The binder covers a largely nonpolar surface of a GFA family protein from Pseudomonadota, formed by several strands and the loops beside them. It is a 71-residue minibinder that meets this surface with its own strands, its N-terminal loop and its first helix. All structures and binding effects described here are computed, and none has been measured.

Target sequence: MFMNAKYSGRCLCGEISYSVDIEPVFTGNCHCKNCQRSSGGAFIPAMLFPEKNVVVSGAVKYYESQADSGNIHKRGFCPNCGSQLFARFGHMPGVLGIKAGTLDDASNYVPTMDFHVGSAAPWDFMNPELPSDSDDAQPFAPADRLQRASPAFAVG

Starting binder: GFSLPMEKVLRILREGKAKRVTLKVHLIESEGKEYMYITVIDEDKGRAIFLFAENEEEYERLRRAVEKLLQ

Co-folded model of the target and the binder:
């Protein structure tokens, strides 16, 4: 039987792949510090799906951490190439997050909201027309550190 | 997280001057339990907000609050 999935993607090396035949229940960009650290980028573009609807091939490894909210996050990655693909959330049982940077067709991702924007790096340029939430998580305060004697930007 | 409490959802809709709002209910099973998630869509902006509803009563409270906000 030949089928085209609505969404499909893979890790960098291709050992992990996925497909989904339904629309996500939600899409949004997470700018929290943990998402910055885990990805190495400005934010994580996330699509949320019921986990049972996501077909995954390959051996995904998970890293557990506690989010700023206190909830347990499990971040799924490829142990061969390091690509970050998935997230599971303790406060949203049965929901699997898929990181849109892993999509085969990136145009399929349309974010609906920016989250944790208070934690965003100063070089993180966002669409001002997108609704945002400056969360209850610890606020980012890089300006206080940039006001020291050095006039140059401090990295990290 | 991606989910927001009801009062913040309503604040976003009010500040955005929402006029047409759709509530989509998602029933998702995990380990033998069923969980209710709601996507609140501001139709004119094409933007969505996601939240967890503990039960049908919470969904009904949200629905009524949105209806009142739109009056």
């Amino acid at each position: 039987m030949f089928m085209n999935a609505k969404y499909s993607g893979r890790c960098l090396c291709g050992e992990i792949s996925y497909s989904v035949d339904i629309e996500p229940v939600f899409t949004g960009n997470c700018h929290c510090k943990n998402c910055q650290r885990s990805s190495g980028g400005a934010f994580i573009p996330a699509m949320l799906f019921p986990e049972k609807n996501v077909v995954v091939s390959g051996a995904v490894k998970y890293y557990e951490s506690q989010a700023d909210s206190g909830n347990i996050h499990k971040r799924g990655f490829c142990p061969n190439c390091g690509s970050q693909l998935f997230a599971r959330f303790g406060h949203m049982p049965g929901v699997l997050g898929i990181k849109a940077g892993t999509l085969d067709d990136a145009s399929n991702y349309v974010p609906t909201m920016d989250f944790h924007v208070g934690s965003a790096a100063p070089w993180d340029f966002m669409n001002p027309e997108l609704p945002s939430d400056s969360d209850d998580a610890q606020p980012f305060a890089p300006a206080d550190r940039l006001q020291r004697a050095s006039p140059a930007f401090a990295v990290g | 997280g991606f989910s927001l409490p009801m009062e913040k959802v309503l604040r976003i809709l009010r500040e955005g001057k929402a006029k047409r709002v759709t509530l989509k209910v998602h029933l998702i099973e995990s380990e033998g339990k069923e969980y209710m998630y709601i996507t609140v869509i501001d139709e004119d902006k094409g933007r969505a907000i996601f939240l967890f509803a503990e039960n049908e009563e919470e969904y009904e409270r949200l629905r009524r609050a949105v209806e009142k906000l739109l009056q």

Each candidate is made from the working design, the best so far, and compared with it. Mutations are always in the binder.

## Candidate 1: positions 29 and 37

Glu29 goes to Asp and Tyr37 to Ser. Glu29 only grazes target Lys52 and Gly94, while Tyr37 rests on target Met92 and Val95 and hydrogen-bonds to the Pro93 backbone. The candidate underperforms badly in silico, yielding no reliable binding arrangement. Serine lacks tyrosine's ring and reach, a likely cause, though Asp29 may contribute.

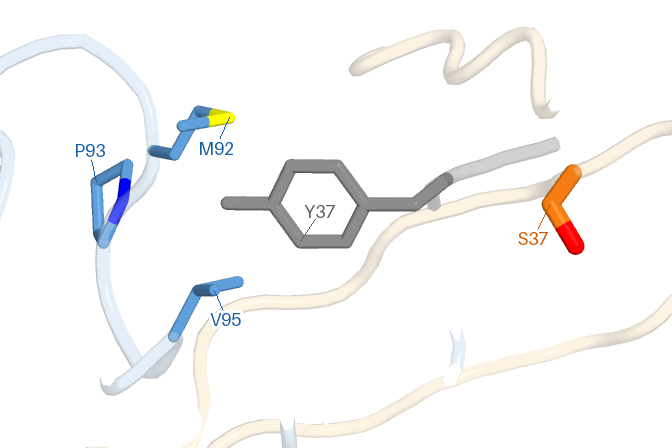
Tyr37 to Ser, overlaid on the earlier pose near target Met92, Pro93 and Val95, with the old side chain gray, the new one orange and target residues blue. In every panel, a dashed line is a polar contact in that particular model; only those that persist from model to model count as bonds in the text.

## Candidate 2: positions 1 and 4

The mutations are Gly1 to Gln and Leu4 to Phe. Gly1 has only faint contacts, whereas Leu4 lies against target Met113, Phe115 and Asp133. Predicted affinity is essentially unchanged, so neither is kept. Gln1 reaches target Gly156, but Phe4 retains only Asp133, and the repositioned binder loses its contacts with target Gly28 and Glu129. Gains and losses may cancel.

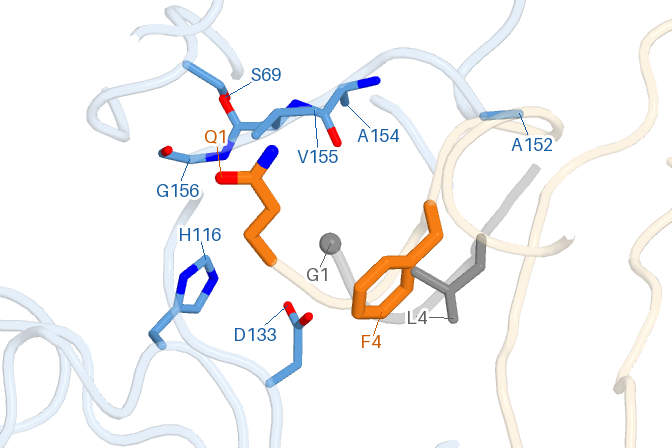
Gly1 to Gln and Leu4 to Phe, with target residues including His116, Asp133 and Gly156.

## Candidate 3: position 50

Phe50, which sits against target Val25, Phe26, Leu48 and Met92, becomes Leu. The candidate performs about equally in silico, and Phe50 stays. With the binder somewhat displaced, leucine still touches Phe26 and Met92, suggesting that a smaller nonpolar side chain can serve this patch.

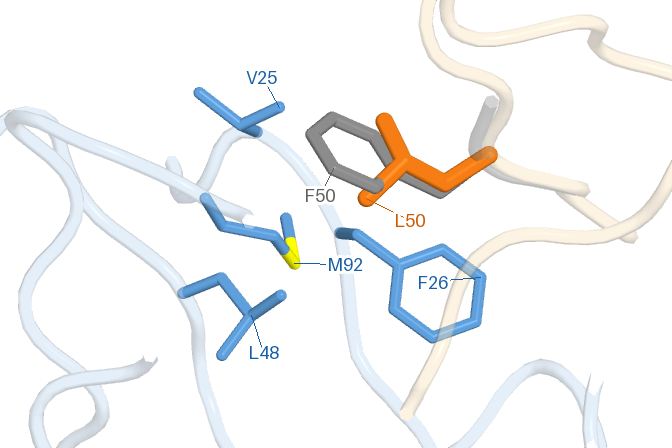
Phe50 to Leu beside target Val25, Phe26, Leu48 and Met92, with the old binder overlaid on the new pose.

## Candidate 4: position 49

Ile49, on the third strand, changes to Leu. The isoleucine merely brushes target Phe26 and Met113. The modelled interface improves, and Leu49 enters the working design. Leucine settles against Met113 as the binder moves, although binder Leu4 leaves target Asp133. Branching one carbon farther from the backbone probably gives a better fit to the methionine.

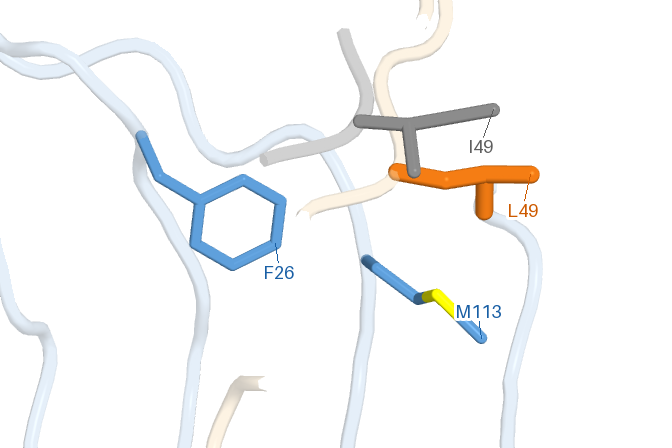
Ile49 to Leu, with target Phe26 and Met113.

## Candidate 5: positions 30 and 48

This candidate pairs Ser30 to Leu with Ala48 to His. Ser30 touches target Pro93, and Ala48 lies against target Phe26 and Thr112. The pair is computed to be highly unfavorable, and no dependable complex emerges. Both mutations add bulk where small residues already meet the target, so crowding at either is plausible.

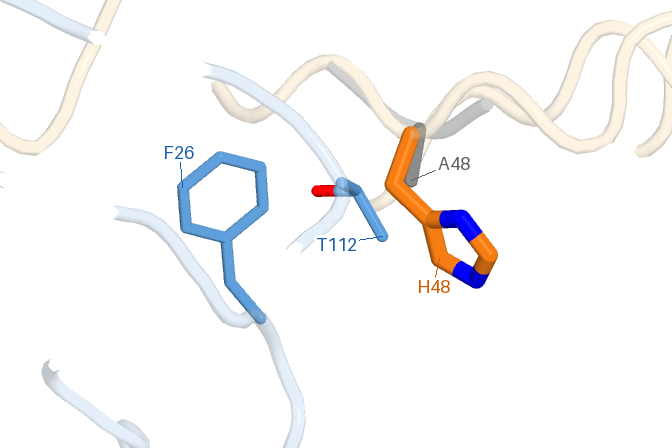
Ala48 to His, overlaid on the earlier pose near target Phe26 and Thr112.

## Candidate 6: positions 35 and 37

On the second strand, Tyr35 becomes Met and Tyr37 becomes Ile. Tyr35 leans on target Pro93, while Tyr37 bonds to that proline's backbone and covers Met92 and Val95. Predicted affinity is far lower, with the binder's placement uncertain. Nonpolar character alone seems insufficient here, since the replacements supply neither the rings nor the hydrogen bond.

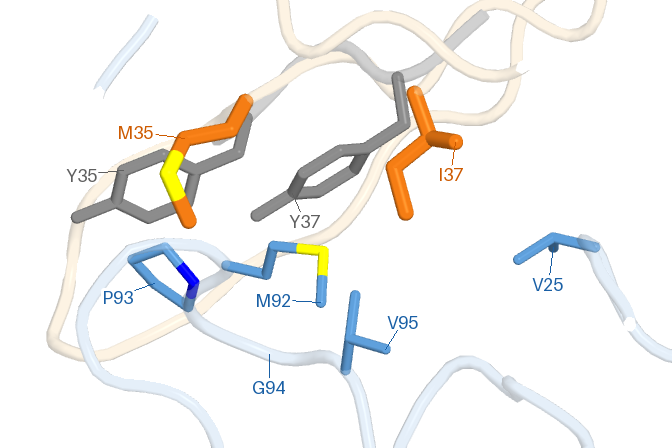
Tyr35 to Met and Tyr37 to Ile, overlaid on the earlier pose near target Met92, Pro93 and Val95.

## Candidate 7: positions 28 and 47

Here Ile28 goes to Ser and Arg47 to Phe. Ile28 covers target Pro50 and Gly94, and Arg47 lies along target Pro131. The modelled interface deteriorates sharply, leaving no trustworthy arrangement. Serine may leave a nonpolar patch uncovered, or a rigid ring may fit poorly at position 47.

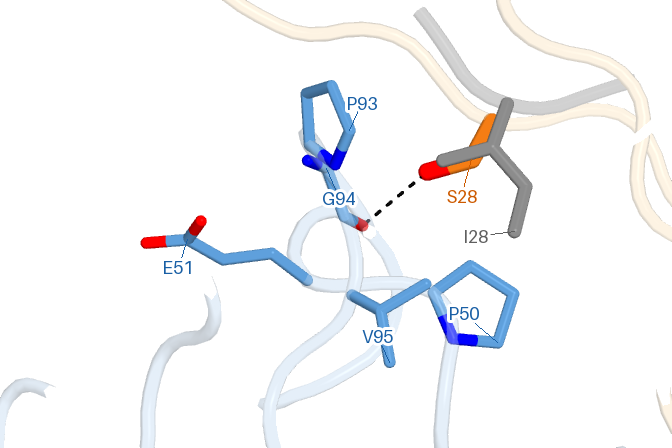
Ile28 to Ser, with target residues including Pro50 and Gly94.

## Candidate 8: positions 52 and 54

The mutations are Phe52 to Arg and Glu54 to Trp, neither original residue having a lasting contact with the target. The candidate outperforms the working design in silico, and both are carried forward. In an adjusted pose, Arg52 hydrogen-bonds to the backbone of target His91, while Trp54 finds no regular partner. Arginine's long reach offers a plausible explanation, but its effect is not isolated.

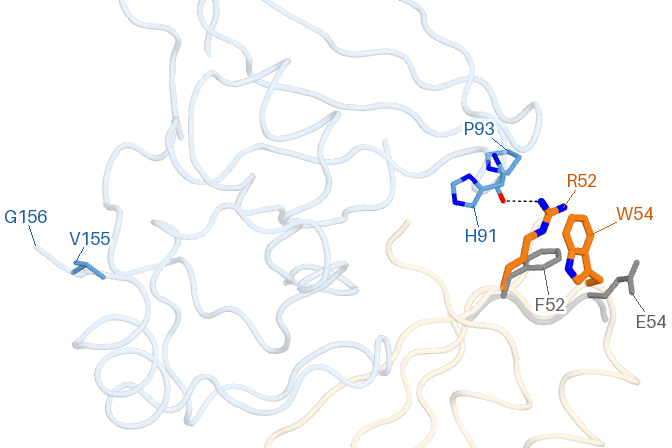
Phe52 to Arg and Glu54 to Trp, with target residues including His91 and Pro93.

## Candidate 9: positions 49 and 52

Leu49, which touches target Met113, becomes Met, and Arg52, bonded to the target His91 backbone, becomes Tyr. Predicted affinity is lower, so both are dropped. The binder moves, with Met49 only skimming target Phe26 and Met113 and Tyr52 just brushing Ala149. Losing either the leucine's fit or the arginine's bond could account for this.

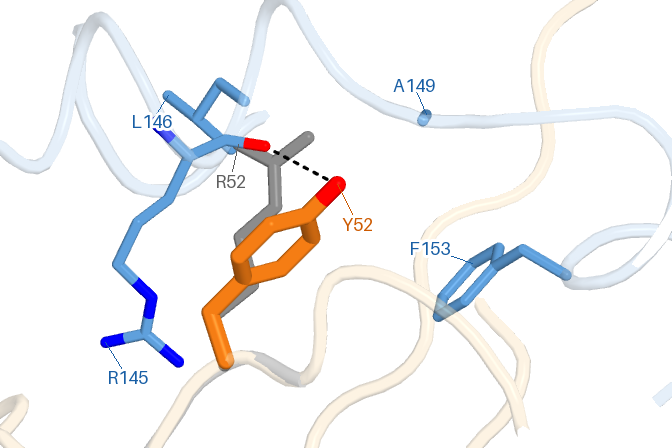
Arg52 to Tyr near target Leu146 and Ala149, with the old binder overlaid on the new pose.

## Candidate 10: positions 11 and 35

Arg11 to Ile accompanies Tyr35 to Phe. Arg11, in the first helix, has no persistent target partner, and Tyr35 rests on target Pro93. The candidate underperforms in silico. Phe35 still meets Pro93 and Ile11 remains unengaged, yet the binder adopts a different pose. These contacts do not explain the loss.

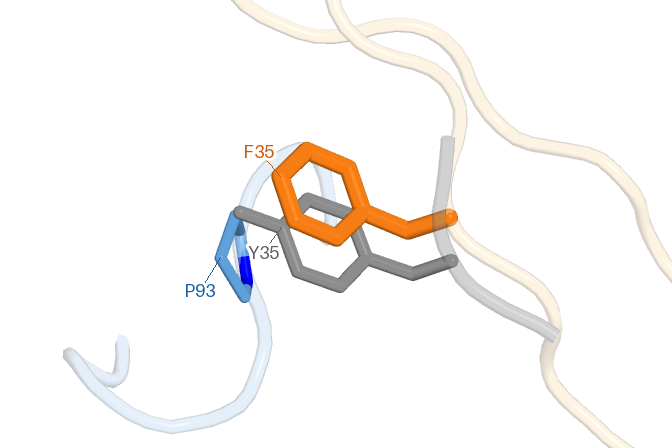
Tyr35 to Phe beside target Pro93, with the old binder overlaid on the new pose.

## Candidate 11: positions 1 and 37

Gly1 changes to Ser and Tyr37 to Phe. Gly1 grazes target Phe115 and His116, and Tyr37 holds the Met92, Pro93 and Val95 site. The modelled interface deteriorates. Ser1 gains hydrogen bonds to target His91 and His116, and Phe37 keeps Met92 and Val95, but without a hydroxyl it cannot bond to Pro93. As the binder moves, its Glu29 also loses a salt bridge to target Lys52. The hydroxyl probably helps position this edge.

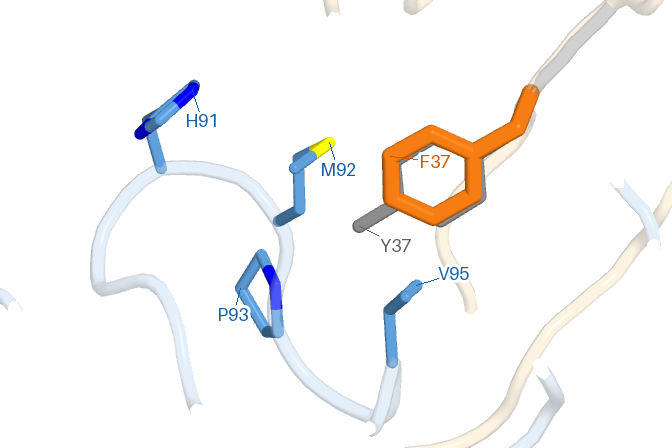
Tyr37 to Phe near target Met92, Pro93 and Val95, with the old binder overlaid on the new pose.

## Candidate 12: positions 50 and 52

Phe50 becomes Asp and Arg52 becomes Gln. The phenylalanine covers the patch around target Phe26 and Met92, and the arginine bonds to target His91. Predicted affinity is much lower. Asp50 retains only Phe26 and Gln52 loses the bond, although the displaced binder brings Trp54 against target Leu146. Placing a carboxylate among nonpolar residues is probably costly, because it gives up water without gaining a polar partner.

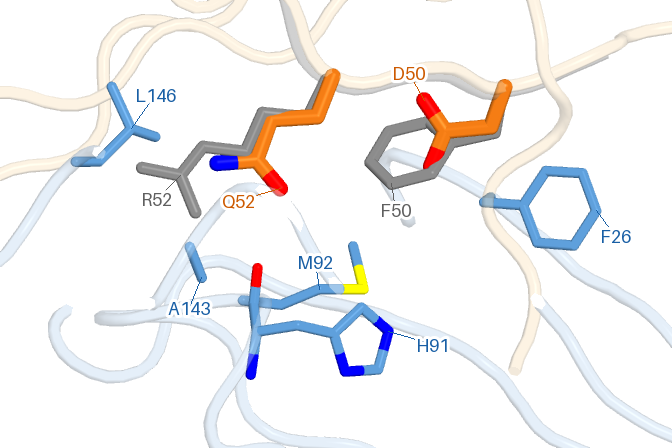
Phe50 to Asp and Arg52 to Gln near target Phe26, His91 and Met92, with the old binder overlaid on the new pose.

## Candidate 13: positions 48 and 50

Ala48, against target Phe26 and Thr112, goes to Met, and Phe50, on the neighboring nonpolar patch, goes to Arg. The combination is computed to be strongly unfavorable. Met48 makes just a backbone hydrogen bond to Thr112, and Arg50 touches Phe26 and Met92 but not Val25 or Leu48. Binder Phe2 and Leu4 gain contacts, while Arg52 loses its bond to target His91. Since Leu50 reaches the same partners at no predicted cost, arginine's charge or the bulk at position 48 is the likelier problem.

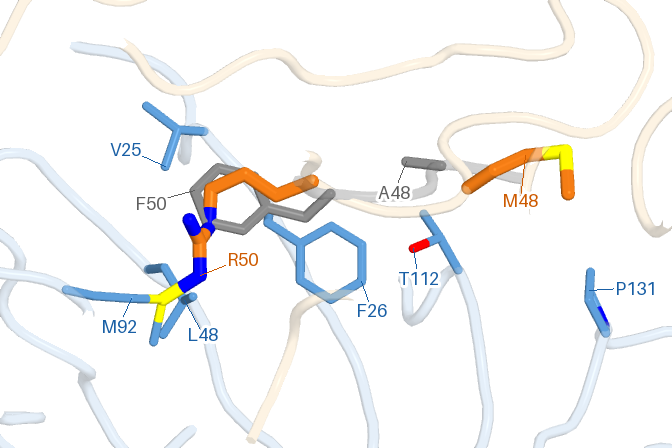
Ala48 to Met and Phe50 to Arg near target Phe26, Met92 and Thr112, with the old binder overlaid on the new pose.

## Candidate 14: positions 30 and 35

The mutations are Ser30 to Asp and Tyr35 to Gln, at positions that both touch target Pro93. The candidate underperforms the working design in silico. Both replacements keep that contact, Asp30 adds a hydrogen bond to the target Gly94 backbone, and Arg52 reaches Pro93 as the binder moves. The contacts offer no clear explanation, though polar groups may suit proline less well than an aromatic face does.

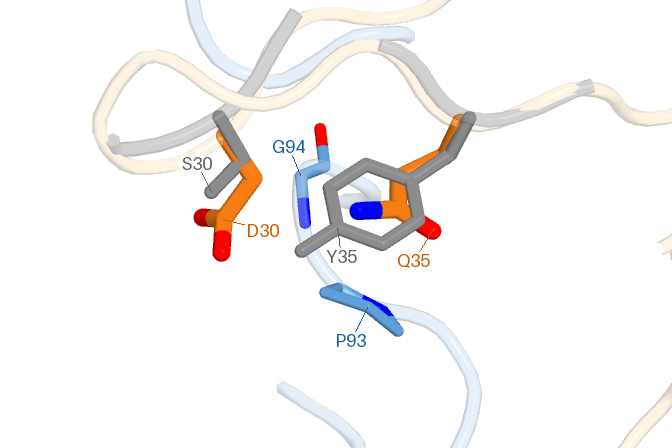
Ser30 to Asp and Tyr35 to Gln beside target Pro93 and Gly94, with the old binder overlaid on the new pose.

## Candidate 15: positions 37 and 48

Tyr37 to Arg comes with Ala48 to Ile. The tyrosine engages target Met92, Pro93 and Val95, and the alanine meets target Phe26 and Thr112. The modelled interface deteriorates severely, and the binder cannot be placed with confidence. A charge beside nonpolar residues, a branched side chain in alanine's space, or both may be responsible.

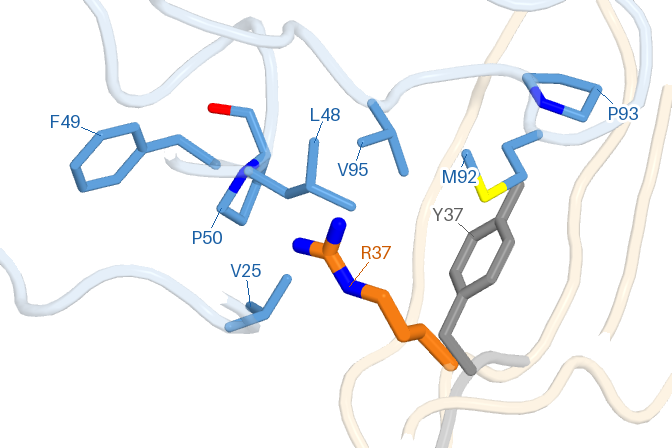
Tyr37 to Arg, overlaid on the earlier pose near target Met92, Pro93 and Val95.

## Candidate 16: positions 4 and 47

Leu4, now touching target Phe115, becomes Phe, and Arg47, beside target Pro131, becomes Met. Predicted affinity is higher, and both join the working design. Met47 keeps Pro131 and adds target Met113, which Phe4 only brushes, while the binder's movement takes Phe2 off target Gly28. A flexible, uncharged chain plausibly suits these nonpolar neighbors, although neither mutation is tested alone.

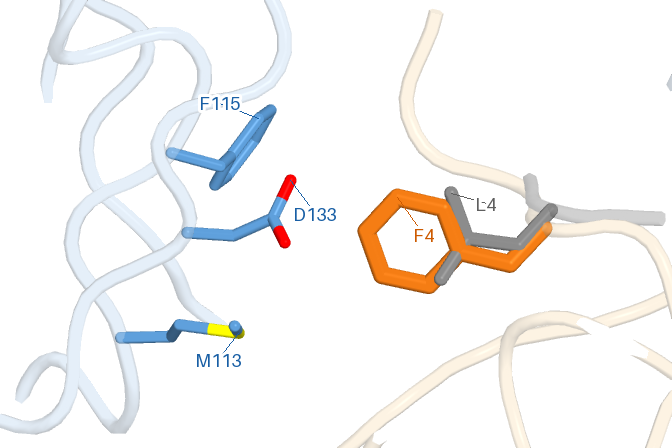
Leu4 to Phe, with target Met113, Phe115 and Asp133.

## Candidate 17: positions 47 and 61

Met47 goes to Trp and Arg61 to Val. Met47 spans target Met113 and Pro131, whereas Arg61, in the second helix, has no consistent target contact. The candidate underperforms by a wide margin in silico. In an altered pose, Trp47 meets target Thr112 and Pro131 but misses Met113. The large ring may fit poorly, and valine could also weaken the binder's helix.

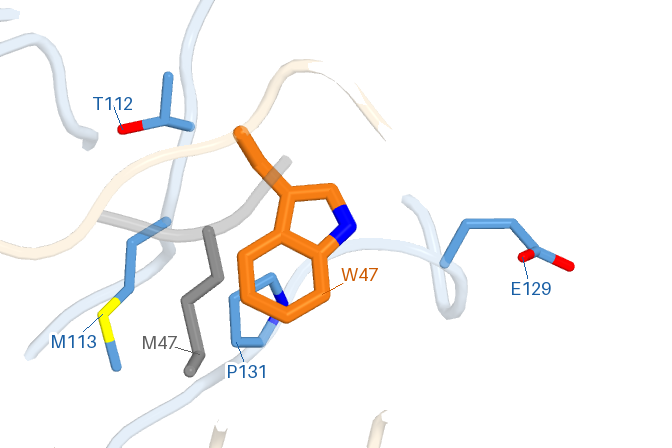
Met47 to Trp, with target Thr112, Met113, Glu129 and Pro131.

## Candidate 18: positions 47 and 50

Met47 returns to Arg and Phe50 becomes Tyr. The methionine lies on target Met113 and Pro131, and the phenylalanine on target Val25, Phe26, Leu48 and Met92. Predicted affinity is far lower, and both are discarded. The binder sits differently, with Arg47 against target Thr112 and Tyr50 scarcely reaching Phe26. Because earlier working designs accommodate Arg47, the added hydroxyl in a nonpolar site is the stronger suspect.

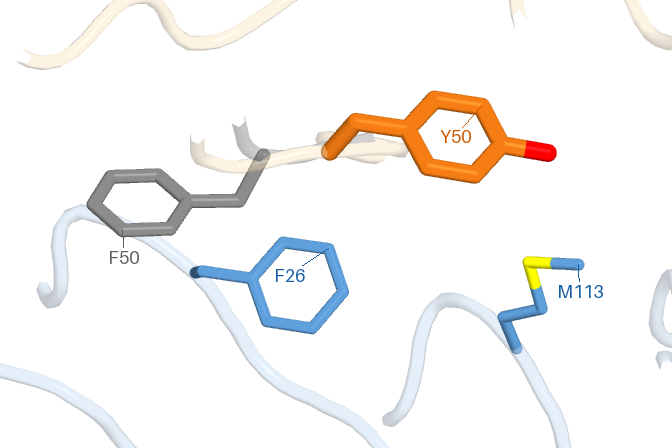
Phe50 to Tyr near target Phe26 and Met113, with the old binder overlaid on the new pose.

## The final design and the target's preferences

Candidate 16 is the best overall, carrying Leu4 to Phe, Arg47 to Met, Ile49 to Leu, Phe52 to Arg and Glu54 to Trp. It far outperforms the starting binder in silico, and its interface is predicted with confidence.

Final binder: GFSFPMEKVLRILREGKAKRVTLKVHLIESEGKEYMYITVIDEDKGMALFLRAWNEEEYERLRRAVEKLLQ

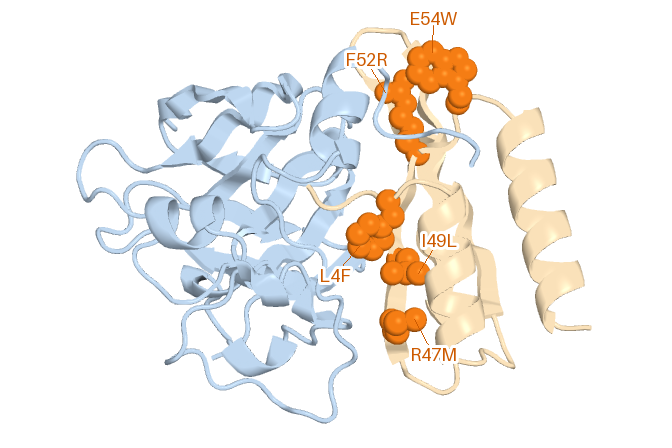
The final complex, with the target pale blue, the binder pale orange and the side chains that differ from the start as orange spheres.

The predictions favor a nonpolar third strand in the binder: Phe or Leu at position 50 against target Phe26 and Met92, a small Ala48 beside target Thr112, and Leu49 and Met47 against target Met113. Leu49 is the only gain traced to a single mutation. Around the target's Pro93 loop, they favor binder Tyr37 with both ring and hydroxyl, supported by Ile28, Ser30 and Tyr35, and Arg52 reaching the target His91 backbone.

Binder Phe2 covers a broad patch including target Phe26, Leu48, Phe89 and Phe115, Thr39 hydrogen-bonds to the target Val25 backbone, and Lys8 forms salt bridges with target Asp133 and Asp135. These positions are never varied, so their importance is inferred from the modelled structure alone.

The predictions argue against charged or hydroxyl-bearing side chains at position 50, bulk at 48, large rings at 47, and replacing Tyr35 or Tyr37, though each warning rests on paired mutations. Extra hydrogen bonds at the margins do not appear to compensate for disturbing these positions.